Engineer: The target is 1-(5-phosphoribosyl)-5-((5-phosphoribosylamino)methylideneamino)imidazole-4-carboxamide isomerase, from Gammaproteobacteria.

Target sequence: MTLPEKLNIHKRSSELELVYPNNYSVRLSAEYLRVFSPSAEVQGHAQGKDILQYGKRNVQFLDIEPQGNYAIKINFSDGHDTGIYSWDYLYELATEYEKNWANYLERLSREKKSRTPLFIDAVTD

Starting nanobody, numbered sequentially along the chain: EVQVVESGGGLVQPGGSLRLSCAASGFDPSEVEVSTAWYRQAPGNQHERVAIIYYNGRTEYRDSVKGRFTISRDNAKNTGYLQMNSLKSEDTAVYYCATYLRARGDTPEETLYWGQGTQVTVSS

Folding the sequences together gives this model.
């Protein structure tokens, strides 16, 4: 289990910083965490059937809470609050960022979707 | 190094009382704003926030514990407390303390620390 020593929550940039031993730290954006949320709403009910998340460029954190001593739950500004991020999954997201993000952007292009929301989010503020 | 340690759990009969402590160390309390939250999880149940006390002293409680539980913080001792009265069997759970630190002033950064939990068992 790859356990961070602490979590820094950067409100203005909407980034979660995972601080690991040996001076290794990684910043993950709220958008990245949102579009790769481990919730069933995003991952679907069948393997390989994940649901493309788009229009999430401006998503911010509302709350980040520990889940026991083994995970965190993240509440997002678009109302998504079902993602529970284990320490191992957070480490995977950190180490696979370049690959995951490139694949995500390619999928957006292929499916004719955008990171930019087309409509005003009615649940904001 | 900041550490957060819960204590004060135990076995108690229904209607009894316990006081949980959340001892935080490794920082100067005069240099930071501290918020303390208590969460609980019972086997087979969802993890839930029980109470929170914000750095400015404002509190929030889960409806099922309002009137029975009181959250407080002693900044001089760097310790948060959860006073639990009129305990019921459904309060049986592992209780976890979360500590949120931020530097004084208009800072956008907040750091989250968490403990390992303390068991509360309410049974006849």
């Amino acid at each position: 289990m790859t356990l961070p020593e602490k979590l820094n929550i950067h409100k203005r940039s909407s980034e979660l910083e995972l601080v690991y031993p040996n001076n290794y730290s990684v910043r993950l954006s709220a958008e990245y965490l949102r579009v790769f949320s481990p919730s069933a709403e995003v991952q679907g009910h069948a393997q390989g059937k994940d649901i493309l998340q788009y229009g999430k460029r401006n998503v911010q954190f509302l709350d980040i809470e520990p889940q026991g001593n083994y995970a965190i739950k993240i509440n997002f500004s678009d109302g998504h609050d079902t993602g529970i991020y284990s320490w191992d999954y957070l480490y995977e997201l950190a180490t696979e960022y370049e690959k995951n993000w490139a694949n995500y952007l390619e999928r957006l292009s292929r499916e004719k979707k955008s990171r930019t929301p087309l409509f005003i989010d009615a649940v904001t503020d | 190094e900041v550490q957060v340690v819960e204590s004060g759990g135990g076995l108690v009969q229904p209607g009894g009382s316990l006081r949980l402590s959340c001892a935080a160390s490794g920082f100067d309390p005069s240099e930071v704003e501290v918020s303390t939250a208590w969460y609980r999880q019972a086997p087979g149940n969802q993890h839930e926030r029980v109470a929170i006390i914000y750095y400015n002293g404002r509190t929030e409680y889960r409806d099922s514990v309002k009137g029975r539980f009181t959250i407080s913080r002693d900044n001089a001792k760097n310790t948060g407390y959860l006073q639990m009265n009129s305990l019921k069997s459904e309060d049986t759970a592992v209780y976890y303390c979360a500590t949120y630190l931020r530097a004084r002033g208009d800072t956008p950064e907040e750091t989250l620390y968490w403990g390992q939990g303390t068991q509360v068992t309410v049974s006849s």

Analyst: All the structures and binding outcomes here are computational estimates, and none has been measured.

Engineer: Would changing the binder's aspartate 106 to threonine and leucine 112 to methionine, both in the CDR3 loop, make it bind any differently?

Analyst: Yes, more weakly, the prediction says. Thr106 loses a marginal contact with target Arg12. Met112 keeps leucine's contacts with target Leu7 and Pro66 and adds Glu65, but binder Pro108 loses its backbone hydrogen bond to target Lys11. Either edit could be responsible. The starting design remains the parent, meaning the best design so far.

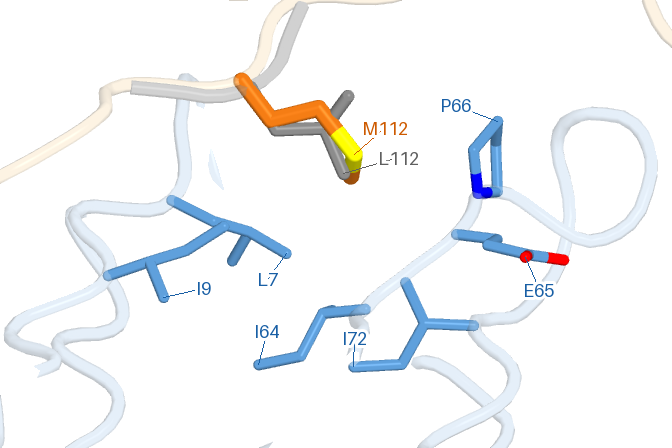
Leucine 112 to methionine near target Leu7, Glu65 and Pro66, with the old side chain gray, the new one orange and target residues blue. These views use one predicted model apiece and draw its polar contacts as dashes; the text counts only contacts that most of the models share.

Engineer: With tyrosine 113 to histidine in CDR3, is binding tightened or loosened?

Analyst: Greatly loosened, by the look of the prediction. Tyr113 rests against target Lys6, whereas the histidine candidate cannot be placed reliably on the target. Tyrosine's larger ring may better cover the hydrocarbon part of that lysine.

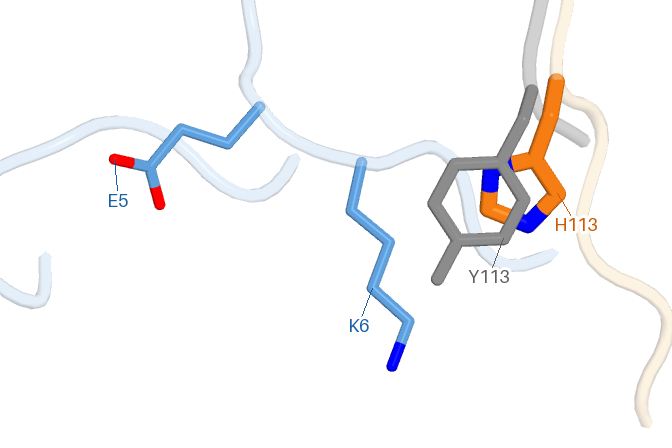
Tyrosine 113 to histidine, beside target Glu5 and Lys6.

Engineer: How do the CDR3 edits alanine 98 to tyrosine and glutamate 109 to threonine affect the bound state?

Analyst: It is predicted to be destabilised. Tyr98 still meets target Pro66 and adds a hydrogen bond to the Gly68 backbone, while Thr109 stays against target His10 and hydrogen-bonds to it. However, binder Leu112 loses target Pro66, and binder Trp114 loses target Asn69. The new bonds may not repay that disturbed packing.

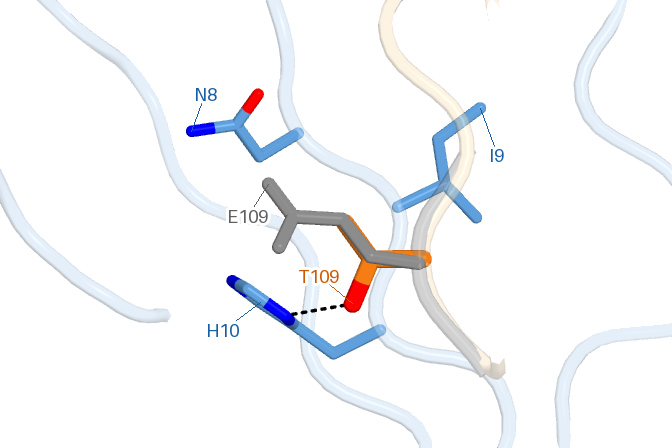
Glutamate 109 to threonine, with target Asn8, Ile9 and His10.

Engineer: Would tyrosine 100 to tryptophan with threonine 111 to lysine, also in CDR3, be a step backward?

Analyst: Yes, predicted binding worsens sharply. In the parent, Tyr100 hydrogen-bonds to the backbone of target Ile64, and Thr111 touches target Lys6 and hydrogen-bonds to Asn8. This candidate has no dependable bound arrangement. Both hydroxyls are gone, and Lys111 might repel target Lys6, but these effects cannot be separated.

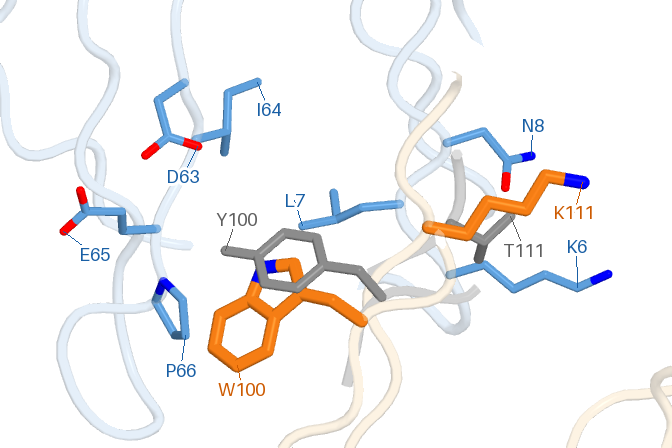
Tyrosine 100 to tryptophan and threonine 111 to lysine, with target Lys6, Asn8 and Ile64.

Engineer: Would CDR3's glutamate 110 to leucine and threonine 111 to serine leave binding any different from the parent's?

Analyst: Yes, it is expected to be far weaker. Glu110 pairs its backbone with that of target Ile9, but after the edits the binder's placement is uncertain. Leucine removes a charge, and serine lacks the methyl group that may help Thr111 fit against target Lys6. Either loss could matter.

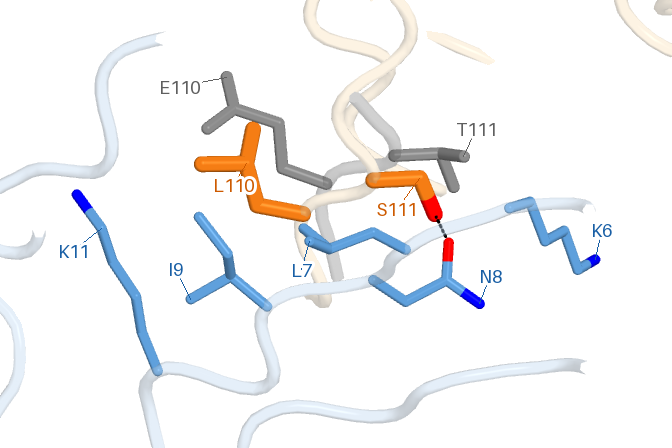
Glutamate 110 to leucine and threonine 111 to serine, with target Lys6, Asn8, Ile9 and Lys11.

Engineer: Does tyrosine 100 to alanine, on its own, tighten or loosen the binder's hold?

Analyst: It loosens the computed hold severely. Alanine cannot supply the side-chain hydrogen bond to target Ile64, and no trustworthy complex emerges. This isolated edit suggests that Tyr100 matters, through its hydroxyl, its ring or both.

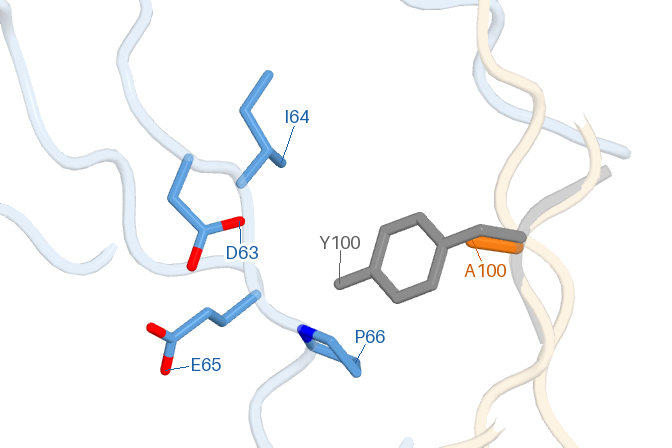
Tyrosine 100 to alanine, near target Asp63, Ile64, Glu65 and Pro66.

Engineer: How would you characterise the impact of arginine 58 to glycine in CDR2, together with glutamate 110 to threonine?

Analyst: The modelled bound state is destabilised. Position 58 has no persistent target contact in either form. Thr110 keeps the backbone bond to target Ile9, and binder Asp106 even gains one from its backbone to target Arg12. These contacts do not explain the decline.

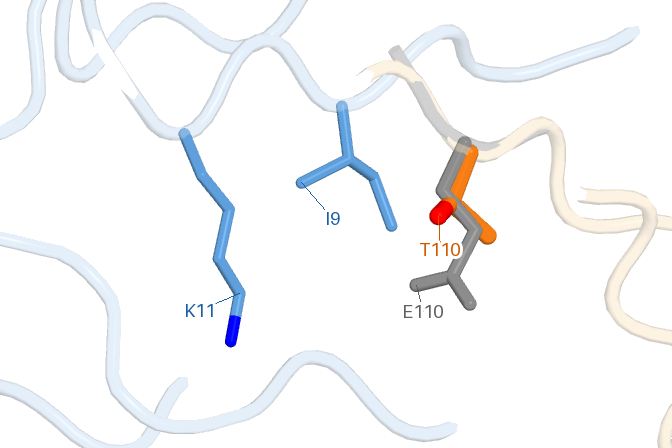
Glutamate 110 to threonine, beside target Ile9 and Lys11.

Engineer: Would glutamate 110 to tyrosine alone set the binder back?

Analyst: Yes, a long way, according to the prediction. Tyr110 keeps the backbone bond and adds packing against target Ile9 and Lys11, while binder His47 gains a hydrogen bond to target Gln67. But binder Gln41 and Tyr100 lose their hydrogen bonds to target Tyr70 and Ile64, and binder Leu112 stops packing against target Leu7. Replacing the acid with a neutral ring may shift the wider interface.

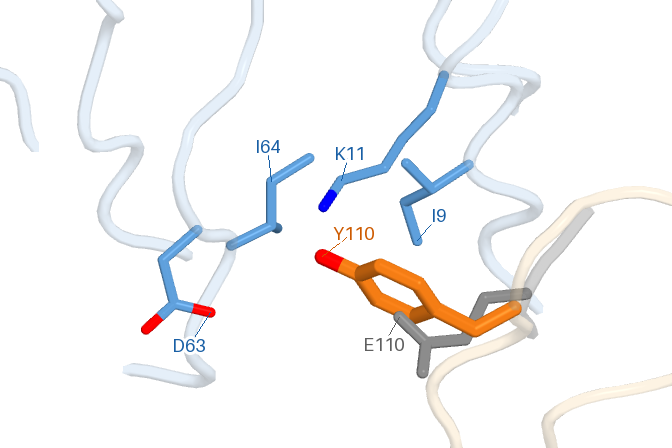
Glutamate 110 to tyrosine, with target Ile9, Lys11, Asp63 and Ile64.

Engineer: Would the nanobody bind differently with glutamate 110 to isoleucine and threonine 111 to glutamine?

Analyst: Yes, much more weakly, as computed. The parent's residues engage target Ile9, Lys6 and Asn8, but this candidate's position is too uncertain to assign contacts. Every replacement of Glu110 so far accompanies a decline, which hints that its charge is useful, although Gln111 may also contribute here.

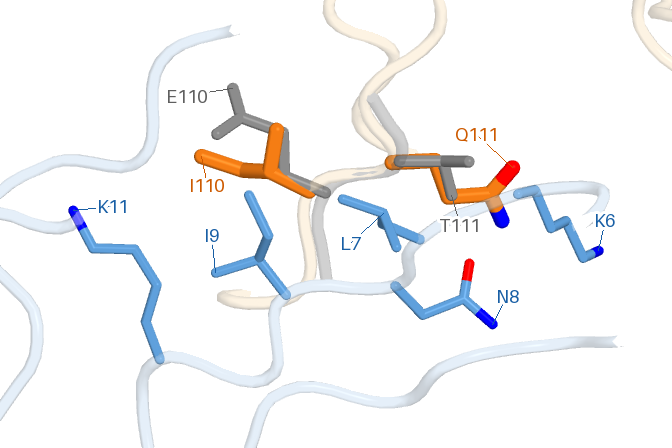
Glutamate 110 to isoleucine and threonine 111 to glutamine, with target Lys6, Asn8, Ile9 and Lys11.

Engineer: With the binder's tyrosine 100 to asparagine, is binding tighter or looser?

Analyst: Looser, in the prediction. Asn100 makes no lasting target contact, although binder His47 and Pro108 gain packing against target Gly68 and Lys11, respectively. Asparagine can form hydrogen bonds, but is probably too short to reach target Ile64 as tyrosine does.

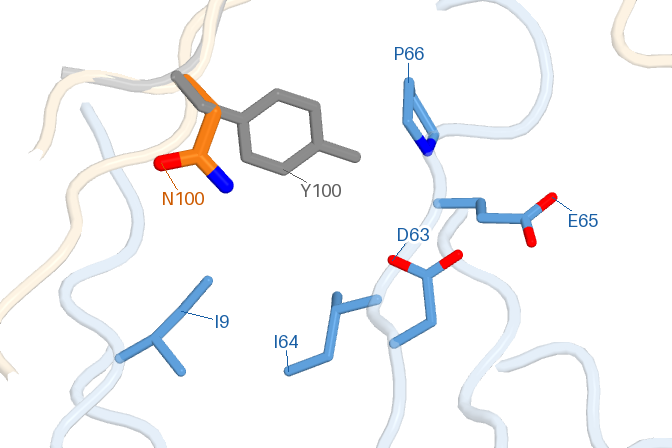
Tyrosine 100 to asparagine, near target Ile9, Ile64 and Pro66.

Engineer: What do arginine 102 to asparagine and threonine 107 to tyrosine, both in CDR3, do to the bound state?

Analyst: They are predicted to stabilise it, and this candidate becomes the parent. Neither position touches the target consistently before or after, so the contacts offer no explanation. An effect on loop shape is possible, and neither edit can take the credit alone.

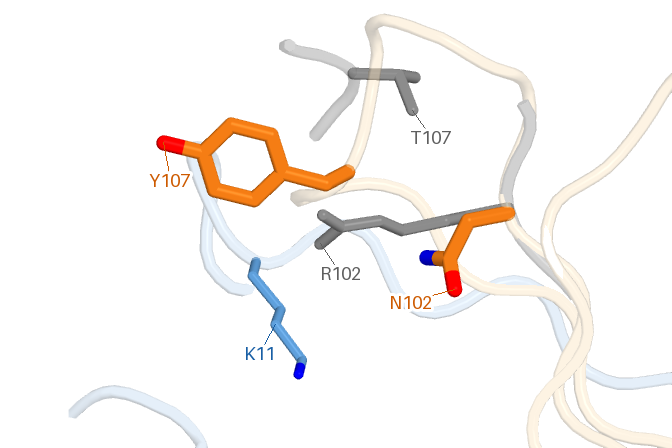
Arginine 102 to asparagine and threonine 107 to tyrosine, with target Lys11.

Engineer: Would alanine 98 to glycine and leucine 112 to isoleucine be a step backward for this new parent?

Analyst: Yes, expected binding worsens greatly. Ala98 and Leu112 both lie against target Pro66, with Leu112 also meeting Leu7, and the edited binder finds no convincing fit. Glycine removes a methyl group and adds flexibility, while isoleucine branches closer to the backbone. Either might spoil this hydrophobic packing.

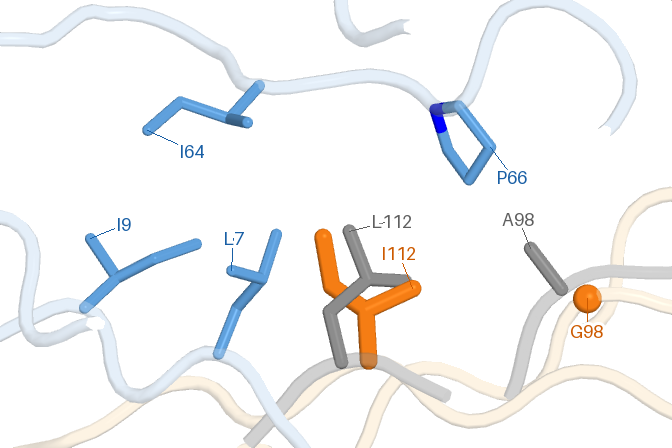
Leucine 112 to isoleucine and alanine 98 to glycine, with target Leu7, Ile9, Ile64 and Pro66.

Engineer: Would leucine 112 to phenylalanine plus tyrosine 113 to histidine change how well the parent binds?

Analyst: Yes, modelled binding is far weaker. The parent's packing against target Leu7, Pro66 and Lys6 gives way to an unreliable complex. His113 is already very damaging alone in the starting design, so this says little about Phe112.

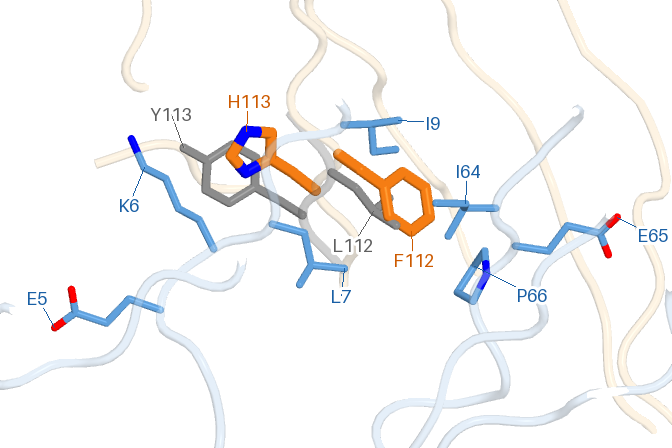
Leucine 112 to phenylalanine and tyrosine 113 to histidine, with target Lys6, Leu7 and Pro66.

Engineer: With proline 108 to aspartate in CDR3, is binding tightened or loosened?

Analyst: Tightened, going by the prediction, so Asp108 joins the parent. Like proline, it bonds backbone to backbone with target Lys11 and rests against Arg12. Binder Trp114 also gains contact with target Pro4. A negative charge plausibly suits those basic neighbours, though freeing the backbone from proline's ring could help too.

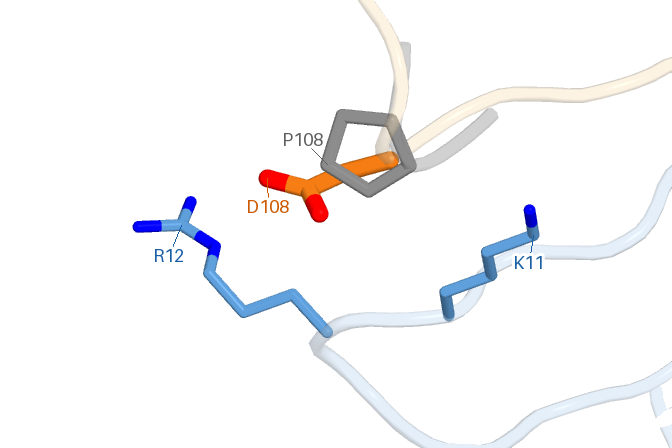
Proline 108 to aspartate, beside target Lys11 and Arg12.

Engineer: How would you describe the effect of the binder's tyrosine 113 to threonine on the bound state?

Analyst: It is strongly destabilised in the calculation. Thr113 loses touch with target Lys6. Binder Tyr39 loses a hydrogen bond to target Glu65, and binder Leu112 and Trp114 lose packing against target Leu7 and Pro4. New contacts from binder His47 to target Pro66 and binder Asp108 to the target's Arg12 backbone apparently cannot compensate. As with histidine, the side chain may be too small.

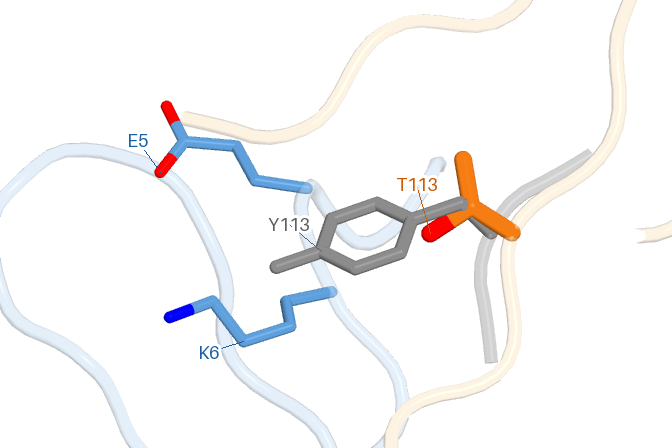
Tyrosine 113 to threonine, beside target Glu5 and Lys6.

Engineer: Would returning asparagine 102 to arginine and changing glutamate 109 to isoleucine be a step backward for the binder?

Analyst: No, a predicted step forward, and both edits enter the parent. Position 102 still makes no regular target contact. Ile109 gives up the hydrogen bond that Glu109 by now makes to target His10, but keeps the packing. Binder Asp108 gains hydrogen bonds to the backbone of target Lys11 and Arg12. A hydrophobic side chain against the histidine ring may seat the loop better, although that edit is not isolated.

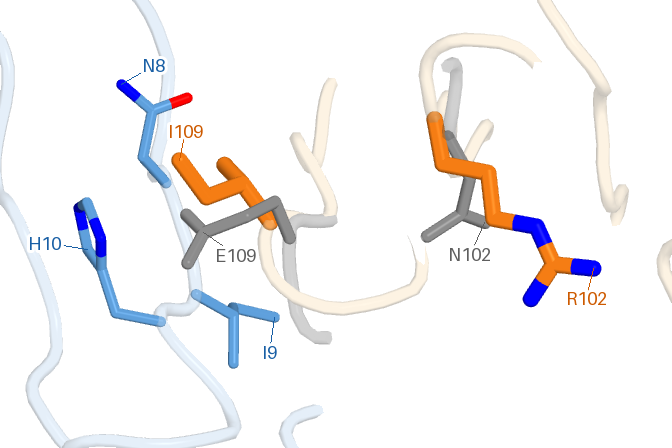
Glutamate 109 to isoleucine and asparagine 102 to arginine, with target Asn8, Ile9 and His10.

Engineer: Would leucine 112 to valine leave the nanobody binding any differently from that parent?

Analyst: Yes, more weakly, as modelled. Val112 keeps the backbone bond to target Leu7 and contact with Pro66, but its side chain meets Ile9 instead of Leu7. Binder Ile109 gains target Asn8, while target Pro66 gains binder Trp114 and loses binder Tyr39. Leucine's particular shape seems to suit this patch better.

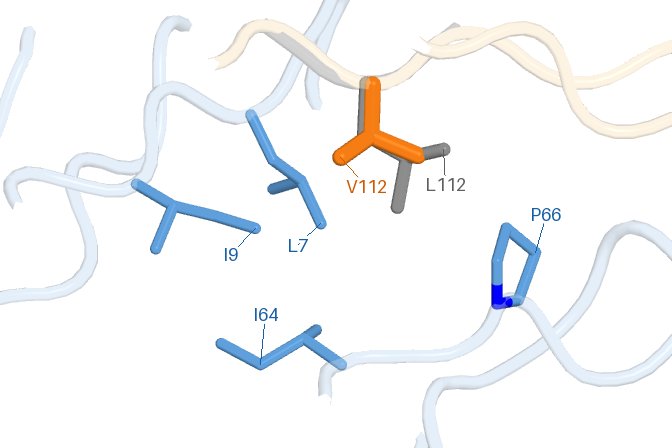
Leucine 112 to valine, among target Leu7, Ile9, Ile64 and Pro66.

Engineer: Do leucine 112 to phenylalanine and tyrosine 113 to phenylalanine tighten or loosen the binder's grip?

Analyst: They are expected to loosen it. Phe112 retains the contacts with target Leu7 and Pro66, and Phe113 with Lys6. Binder His47 gains a hydrogen bond to the target's Pro66 backbone and binder Ile109 reaches target Asn8, but binder Trp114 loses target Asn69. The decline is milder than with Phe112 and His113, suggesting that a six-membered ring helps at 113, though the parents differ.

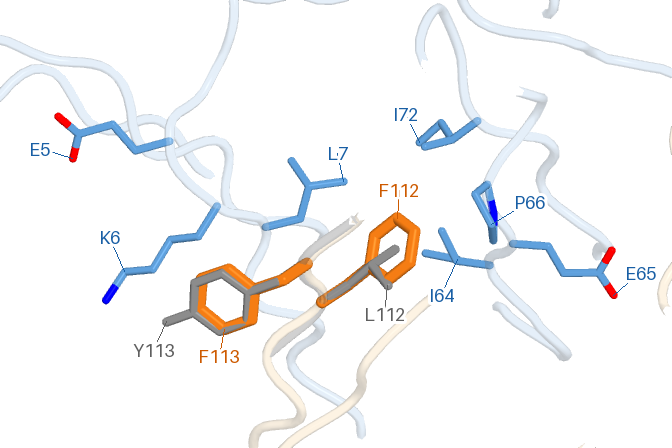
Leucine 112 to phenylalanine and tyrosine 113 to phenylalanine, with target Lys6, Leu7 and Pro66.

Engineer: Which candidate is best overall?

Analyst: The one carrying threonine 107 to tyrosine, proline 108 to aspartate and glutamate 109 to isoleucine, with Arg102 restored. Its predicted binding is far better than the starting design's, and its interface is modelled with confidence.

Its sequence: EVQVVESGGGLVQPGGSLRLSCAASGFDPSEVEVSTAWYRQAPGNQHERVAIIYYNGRTEYRDSVKGRFTISRDNAKNTGYLQMNSLKSEDTAVYYCATYLRARGDYDIETLYWGQGTQVTVSS

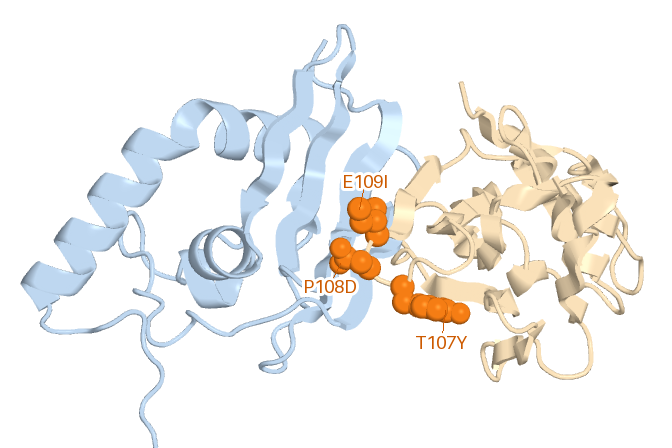
The whole final complex, with the target pale blue, the binder pale orange and the side chains that differ from the start as orange spheres.

Engineer: What does this target want from a binder?

Analyst: The predictions favor a CDR3 running alongside the target's Lys6 to Arg12 stretch, with binder positions 108, 110 and 112 pairing backbones with target Lys11, Ile9 and Leu7. Acidic side chains suit the Lys11 and Arg12 end, where binder Asp108 bonds to the backbone and Glu110 forms a salt bridge with target Lys11 in the final model. Between them, Ile109 covers target His10, though it and the noncontacting Tyr107 are supported only by paired edits.

Further along, they favor Thr111 for hydrogen bonding to target Asn8, Leu112 and a small Ala98 for packing around target Pro66, aromatic Tyr113 against target Lys6, and Tyr100 reaching the target's Ile64 backbone. The framework contributes too, although no edit probes it. Its Trp114 lies against target Pro4, Lys6, Leu7, Asn69 and Trp87, its Tyr39 and Arg49 engage target Glu65, and its Gln41, His47, Tyr96 and Gln116 meet the target's Gln67 to Tyr70 segment.

The predictions argue against shrinking Tyr100 or Tyr113, or trading Glu110 for a neutral residue. They also disfavor reshaping Leu112 and, on paired evidence only, replacing Ala98 or Thr111. Judge any added contact across the whole interface, because a local gain here often comes with losses elsewhere.